# A nanobody against a bacterial EthD family reductase

The starting design is a 112-residue nanobody resting on helices and loops of a bacterial EthD family reductase. Its CDR2 covers a largely hydrophobic patch, flanked by CDR1 and CDR3, which hydrogen-bond to the target's backbone.

Target sequence: MGNYTMVVFTSPVEGREDDYNDWYDNQHLGDVIAAAGFDRAERLRLTDIGTPTAGLHRYLALYQVETDDPESAWKGLLAAAGTDAMPMSDAIDLEKSSIGLFETITERRADR

Starting binder: EVQLVESGGGLVQAGGSLRLSCVASGIDLIRSTMAWYRQPPGNERDWVATIFGHATFYADSVKGRFTVSRDNAKNTLYLQMNSLEPEDTATYYCWDKNNGIWGQGTLVTVSS

The two are predicted to dock like this:
């Protein structure tokens, strides 16, 4: 049994950012959770605080699951992507995406 | 009309490498869930690898030896096969899951 986070960097097609966010927030997160059996998901937007490394995507999605079978989650995702179970908006630029499944190896909380 | 045409098969010695190609027409490969399957002589088709966007998944028997990739400009799917073994001998097919379309296959023979 381990804790896993799927990390997904994506970008909207130029001029389609509102459509991309609406689809992602209101449909895609739920479809991914259902297809791969994730426990929760969140979307993050890159801030302009500090000096972010050049080339970072402005948007990130994190999906988390506790499981003894992380490969089943990955398989479920690929089986659903682009089908009726997980329709892909034409507002996402799939060529500018990065995805990986990470295992939690260390966790630490502040002393409070 | 959706059409998939595989090529690049041939005779190769064990330990060698081959790169298979699957040229697609009538679809945009990056937006389809694509897969490679193989059919050993006298056997059923076995799943080899799946790709959607930049997400990939491999059969255990080929992990670390085979790599699936895509060239979006040429609308072509590739299967790089390294460290080939006689049991890799099969007809290799590309498959478009979204449309249910198979290519005609390309034969790979691995001699000992």
């Amino acid at each position: 049994m381990g804790n896993y986070t799927m990390v997904v960097f994506t970008s909207p097609v130029e001029g389609r950012e509102d459509d991309y966010n609406d689809w992602y927030d209101n449909q895609h997160l739920g479809d991914v959770i259902a297809a791969a059996g994730f426990d929760r998901a969140e979307r993050l937007r890159l801030t302009d605080i500090g000096t972010p490394t050049a080339g970072l995507h402005r948007y990130l999605a994190l999906y988390q699951v506790e499981t003894d079978d992380p490969e089943s989650a990955w398989k479920g995702l690929l089986a659903a992507a682009g089908t009726d179970a997980m329709p892909m908006s034409d507002a996402i630029d799939l060529e500018k995406s990065s995805i990986g499944l990470f295992e939690t190896i260390t966790e630490r909380r502040a002393d409070r | 009309e959706v059409q998939l045409v595989e090529s690049g098969g041939g005779l190769v010695q064990a330990g060698g490498s081959l790169r298979l190609s699957c040229v697609a027409s009538g679809i945009d490969l990056i937006r389809s869930t694509m897969a490679w399957y193989r059919q050993p002589p006298g056997n059923e088709r076995d799943w080899v690898a799946t790709i959607f966007g930049h997400a990939t998944f491999y059969a255990d028997s080929v992990k670390g030896r085979f790599t699936v990739s895509r060239d979006n400009a040429k609308n072509t799917l590739y299967l790089q096969m390294n460290s080939l073994e006689p049991e890799d001998t099969a007809t290799y097919y590309c498959w478009d899951k979204n449309n249910g379309i198979w290519g005609q296959g390309t034969l790979v023979t691995v001699s000992s």

Numbering is sequential along each chain and follows no antibody scheme. All structures here are modeled, so every binding effect is a prediction and none is a measurement.

## The hydrophobic patch and its borders

The first trial is F52H, in CDR2, where the phenylalanine lies against the target's A81, G82, M88 and L94. Predicted binding by this variant trails that of the starting design by far. The binder has no reliable placement, perhaps because a smaller, polar ring suits these nonpolar neighbors poorly.

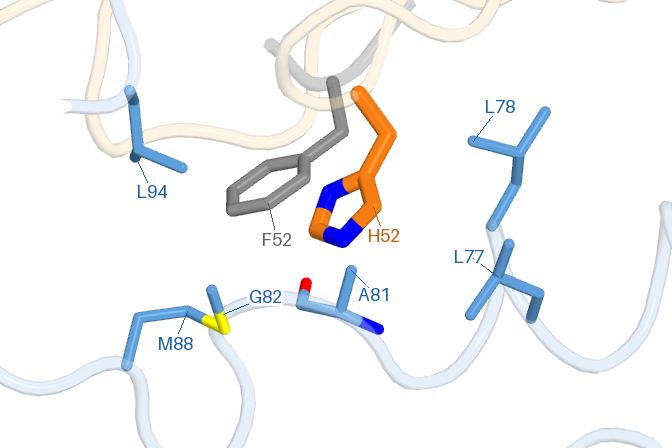
F52H, laid onto the earlier pose near target L78, A81, M88 and L94, with the old side chain gray, the new one orange and target residues blue. Here and below, any dashes link polar atoms that lie close in one sampled model; the discussion ignores those that don't recur across predictions.

T33Y+K97I replaces two hydrogen-bond partners of the target's backbone: T33 in CDR1 bonds to A81, while K97 in CDR3 bonds to and leans on A79. With this pair, the binder is predicted to bind much less tightly. Its pose is uncertain, and either the added bulk or the lost polar groups could be responsible.

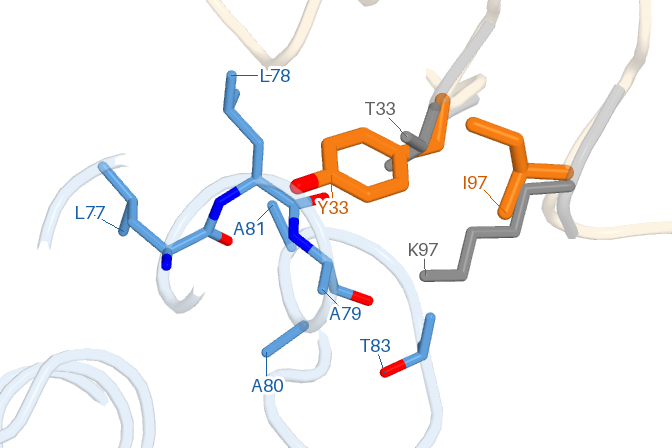
T33Y+K97I, laid onto the earlier pose beside target A79, A80 and A81.

Consider F57D, which removes a CDR2 ring lying along the target's E71, W74, K75 and L78. Predicted affinity is raised, and this becomes the best design so far. The aspartate keeps contact with W74 and L78 and forms a salt bridge with K75, while the binder's D60 no longer sits close to the like-charged E71. Better charge pairing probably explains the gain.

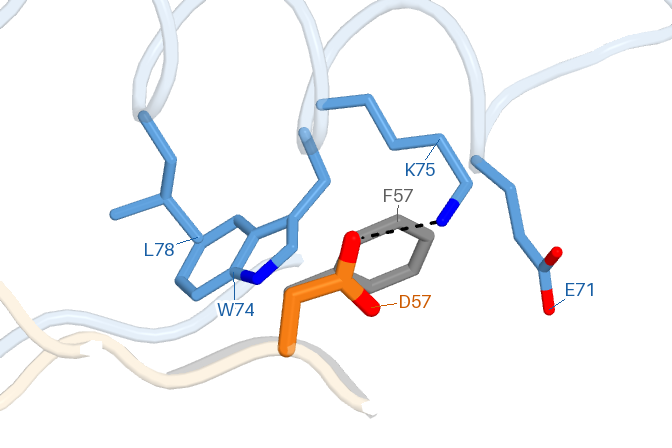
F57D beside target E71, W74, K75 and L78.

## CDR1 and its neighbors

I30V shortens a CDR1 side chain that touches the target's L94 and E95. Given this mutation, binding is expected to be about the same, and it is not kept. Valine makes the same contacts, though the binder's N72 loses a hydrogen bond to E95. The missing methyl group seems to matter little.

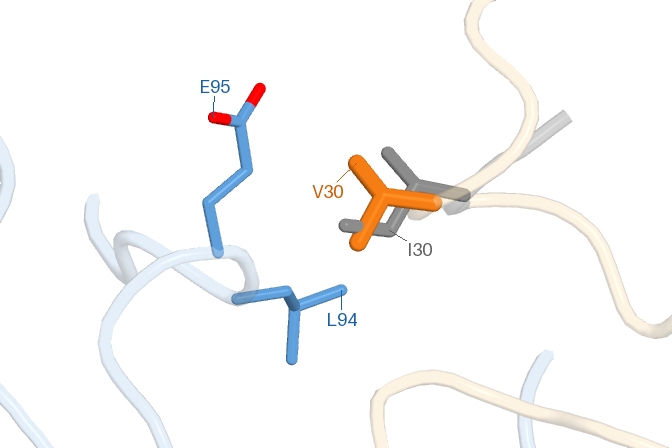
I30V next to target L94 and E95.

I30V+R31E repeats that mutation and also replaces an arginine that bonds to the backbone of target M88 and S89 and touches L94. The pair improves predicted binding and is carried forward. The pose shifts, neither new residue holds a lasting contact, and the binder's T33 loses its bond to A81. Since I30V alone is neutral, R31E appears to make the difference, but the contacts do not show how.

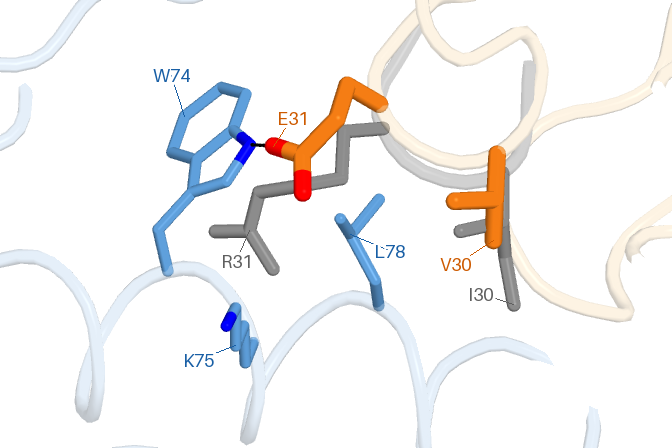
I30V+R31E near target W74, K75 and L78, with the old binder laid onto the new pose.

In V30I+T50N+F52V, the first two positions start without stable contacts, while F52 rests on the target's L78 and A81. Predicted recognition is far poorer than in the best design so far. In a shifted pose, N50 meets E95, I30 grazes L78, and V52 only brushes L78, A81 and L94. Valine may be too small for the patch, though the mutations cannot be separated.

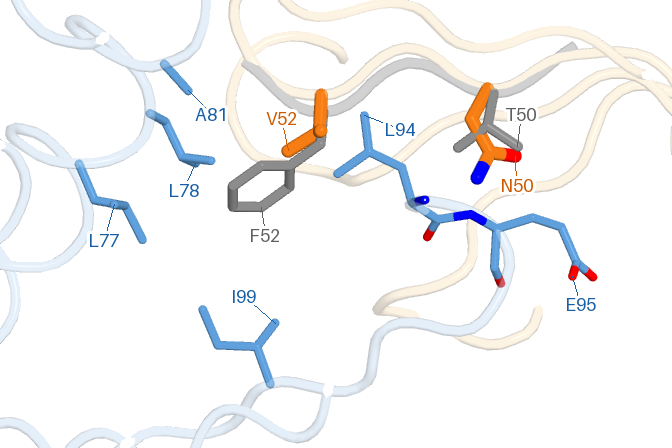
T50N and F52V near target L78, A81, L94 and E95.

E31D+F52V+N98D removes the same ring from L78 and A81 and alters two binder residues with no persistent contacts. Predicted binding falls far behind that of the best design so far, and no dependable pose emerges. F52V is again a suspect, but either aspartate could contribute.

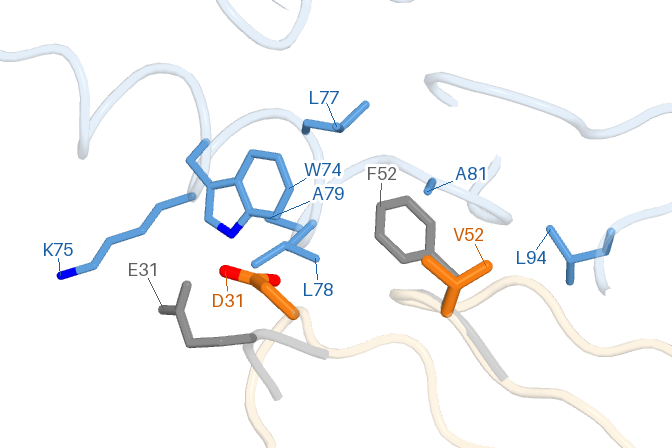
E31D and F52V, laid onto the earlier pose near target W74, K75, L78 and A81.

## The CDR2 turn and flanking positions

V30L+H54N changes a CDR1 and a CDR2 residue, neither in steady touch with the target. With these mutations, the binder is predicted to bind far less tightly. Yet L30 reaches L94 and E95, N54 hydrogen-bonds to the backbone of E95 and to S97, and the binder's T33 regains its bond to A81. These added contacts do not account for the decline.

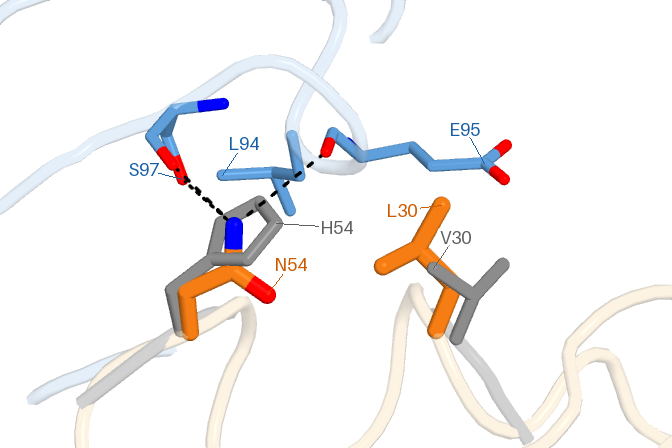
V30L+H54N near target L94, E95 and S97, with the old binder laid onto the new pose.

Consider T56G, at a CDR2 position that currently lacks a firm contact. Predicted affinity is lowered, so the mutation is dropped. The pose shifts and G56 skims the target's L94, while the binder's F52 gains contact with I99, A55 with M88, and D57 bonds to the L94 backbone. Glycine's flexibility may make the loop costlier to order.

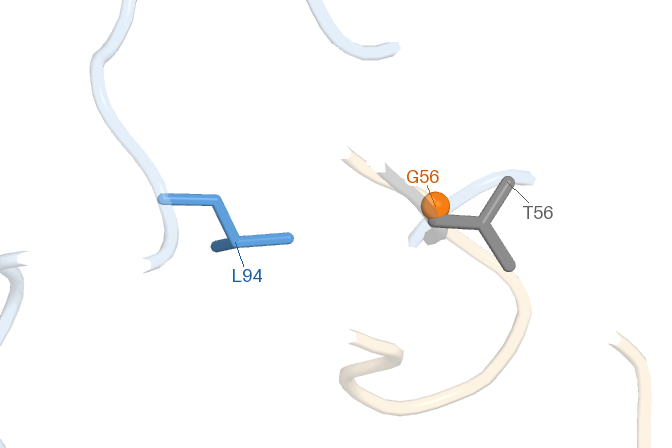
T56G beside target L94.

E31Y+H54Y+D57Y puts tyrosines at three positions that by now make no lasting contact. Given these mutations, binding is expected to improve, and this becomes the best design so far. The pose shifts. Y31 lies against the target's K75 and bonds through its own backbone to W74. Y54 covers A79, G82 and T83 and forms a backbone-to-backbone hydrogen bond with A81. Y57 rests on I92 and L94 and bonds to the S89 backbone.

Elsewhere, the binder's Y37 and T50 engage E95, and A55 meets M88. Tyrosine offers both a broad ring and a hydroxyl, which plausibly suits this mix of nonpolar surface and exposed backbone, but no one mutation can take the credit.

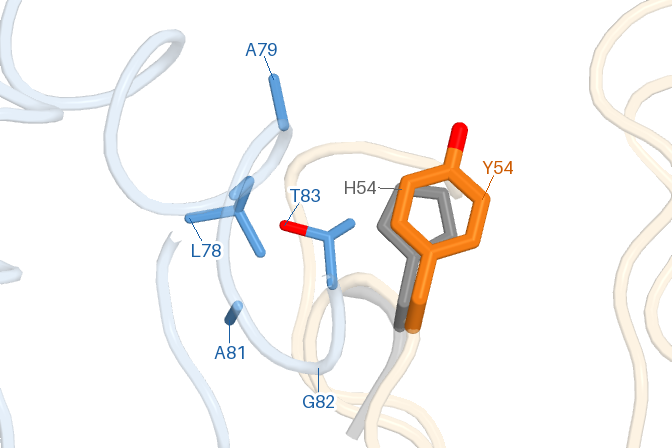
H54Y against target A79, A81, G82 and T83.

## The center of the interface and the E95 edge

F52L replaces a ring that now nestles among the target's L77, L78, A81, M88 and L94. The mutation severely impairs predicted binding. Leucine retains only L78 and L94, and the binder's Y37 loses touch with E95. Hydrophobicity alone seems insufficient without the ring's size and shape.

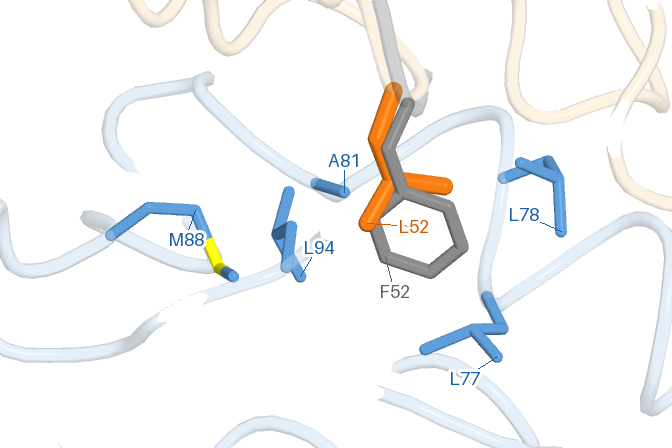
F52L among target L77, L78, A81, M88 and L94.

F52R puts arginine into the same cluster. In this variant, predicted recognition is far poorer than in the best design so far, and the binder cannot be placed with confidence. Burying a charge among leucines and methionine is probably costly.

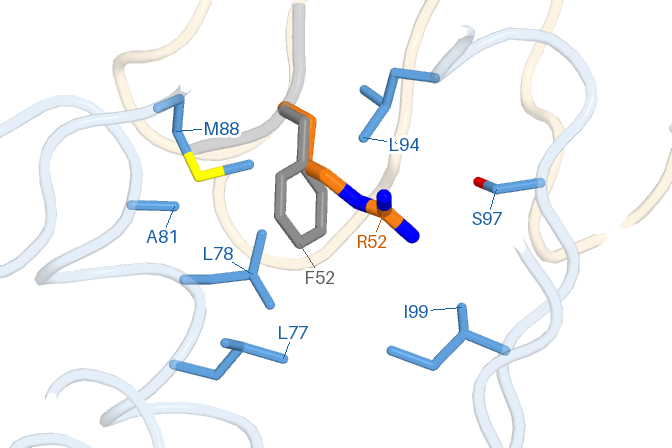
F52R, laid onto the earlier pose among target L77, L78, M88 and L94.

K97N alters the CDR3 lysine, now bonded to the backbone of target E95 and S97. Predicted binding by this variant lags far behind that of the best design so far. Asparagine bonds to the backbone of K96 and S97 instead. The binder's Y37 and W47 both lose E95, and Y31 trades its hydrogen bond to W74 for simple contact. Lysine's reach and positive charge may help hold this acidic edge.

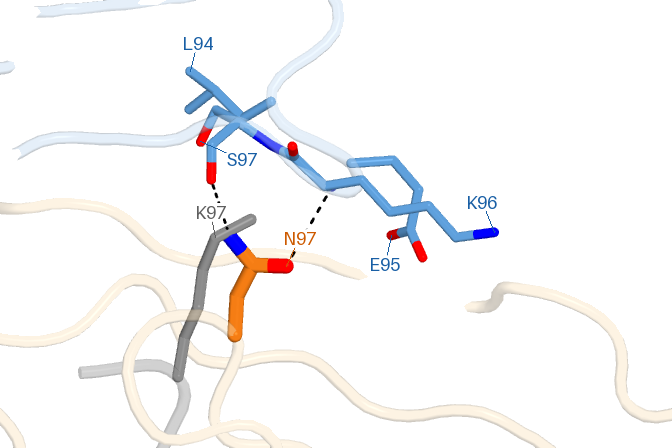
K97N near target E95, K96 and S97.

In V30I+T50E+Y54R, the outgoing V30 grazes the target's L78, T50 bonds to E95, and Y54 spans A79, A81, G82 and T83. With these mutations, the binder is expected to bind much less tightly. It adopts a different pose, with I30 on L94 and E95, E50 on L78 and R54 on S97. Repulsion between E50 and E95, or loss of the tyrosine, could disfavor the previous arrangement.

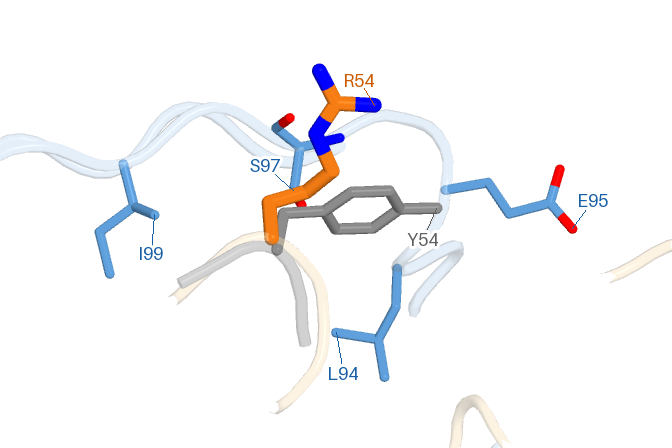
Y54R near target E95 and S97, with the old binder laid onto the new pose.

Consider Y31R+T50N+Y57I, which replaces the binder's partners for W74 and K75, for E95, and for S89, I92 and L94, respectively. Predicted affinity is sharply lowered. The binder sits differently: R31 bonds to the backbone of S89 and I92 and touches L94, I57 lies on W74, K75 and L78, and N50 holds no stable contact. This resembles the starting arrangement, suggesting that the replaced residues together support the newer pose.

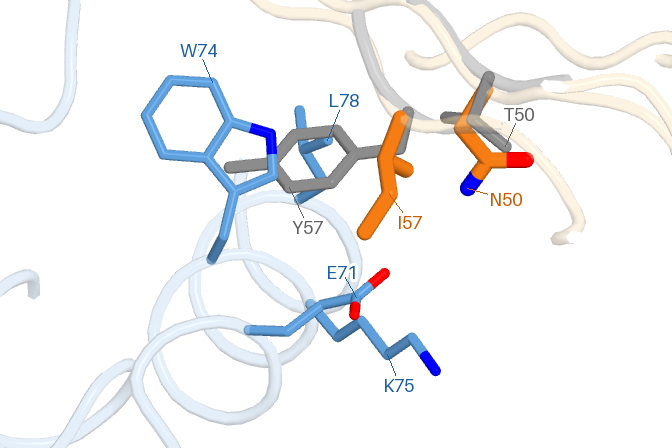
T50N and Y57I near target W74, K75 and L78, with the old binder laid onto the new pose.

G53F adds a ring where a CDR2 glycine lightly touches the target's L78 and A81. Given this mutation, binding is expected to be greatly diminished, and no credible pose is found. There may be no room for the ring, or the turn may need glycine's backbone freedom.

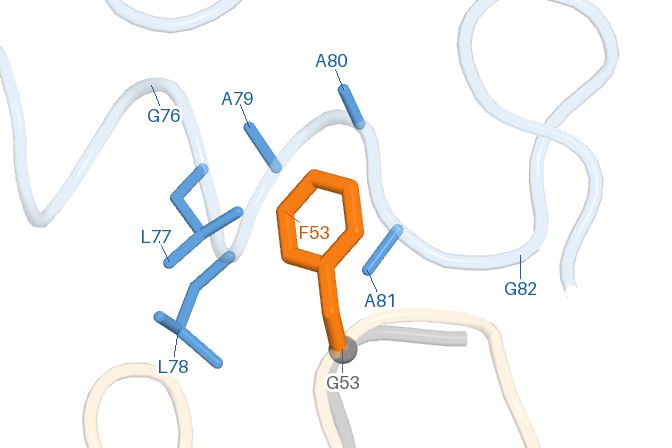
G53F, laid onto the earlier pose beside target L78 and A81.

## What the target wants

The best design overall comes from E31Y+H54Y+D57Y and differs from the start by I30V+R31Y+H54Y+F57Y. Its predicted binding is far better than the starting design's, and its interface is modeled with confidence.

Final binder: EVQLVESGGGLVQAGGSLRLSCVASGIDLVYSTMAWYRQPPGNERDWVATIFGYATYYADSVKGRFTVSRDNAKNTLYLQMNSLEPEDTATYYCWDKNNGIWGQGTLVTVSS

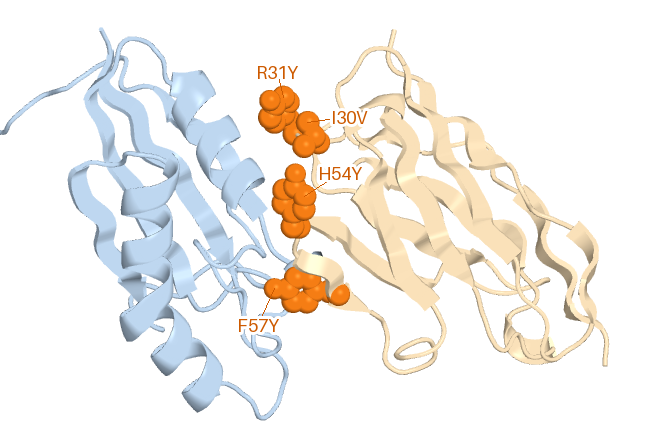
The final complex, with the target pale blue, the binder pale orange and side chains that differ from the start as orange spheres.

The predictions favor phenylalanine at binder position 52, filling the patch formed by target L77, L78, A81, M88 and L94, with glycine beside it at 53. Around this center they favor tyrosines, supported as a set: Y31 at W74 and K75, Y54 along A79 to T83, and Y57 at S89, I92 and L94. At the target's E95, they favor a long, positive K97 reaching the backbone, accompanied by the T50 hydroxyl and the framework rings Y37 and W47.

They disfavor smaller, polar or charged residues at binder position 52, bulk at 53, glycine at 56 and asparagine at 97. Extra contacts alone do not ensure better predicted binding, and because the pose can move, each side chain is best judged against the target residues it currently faces.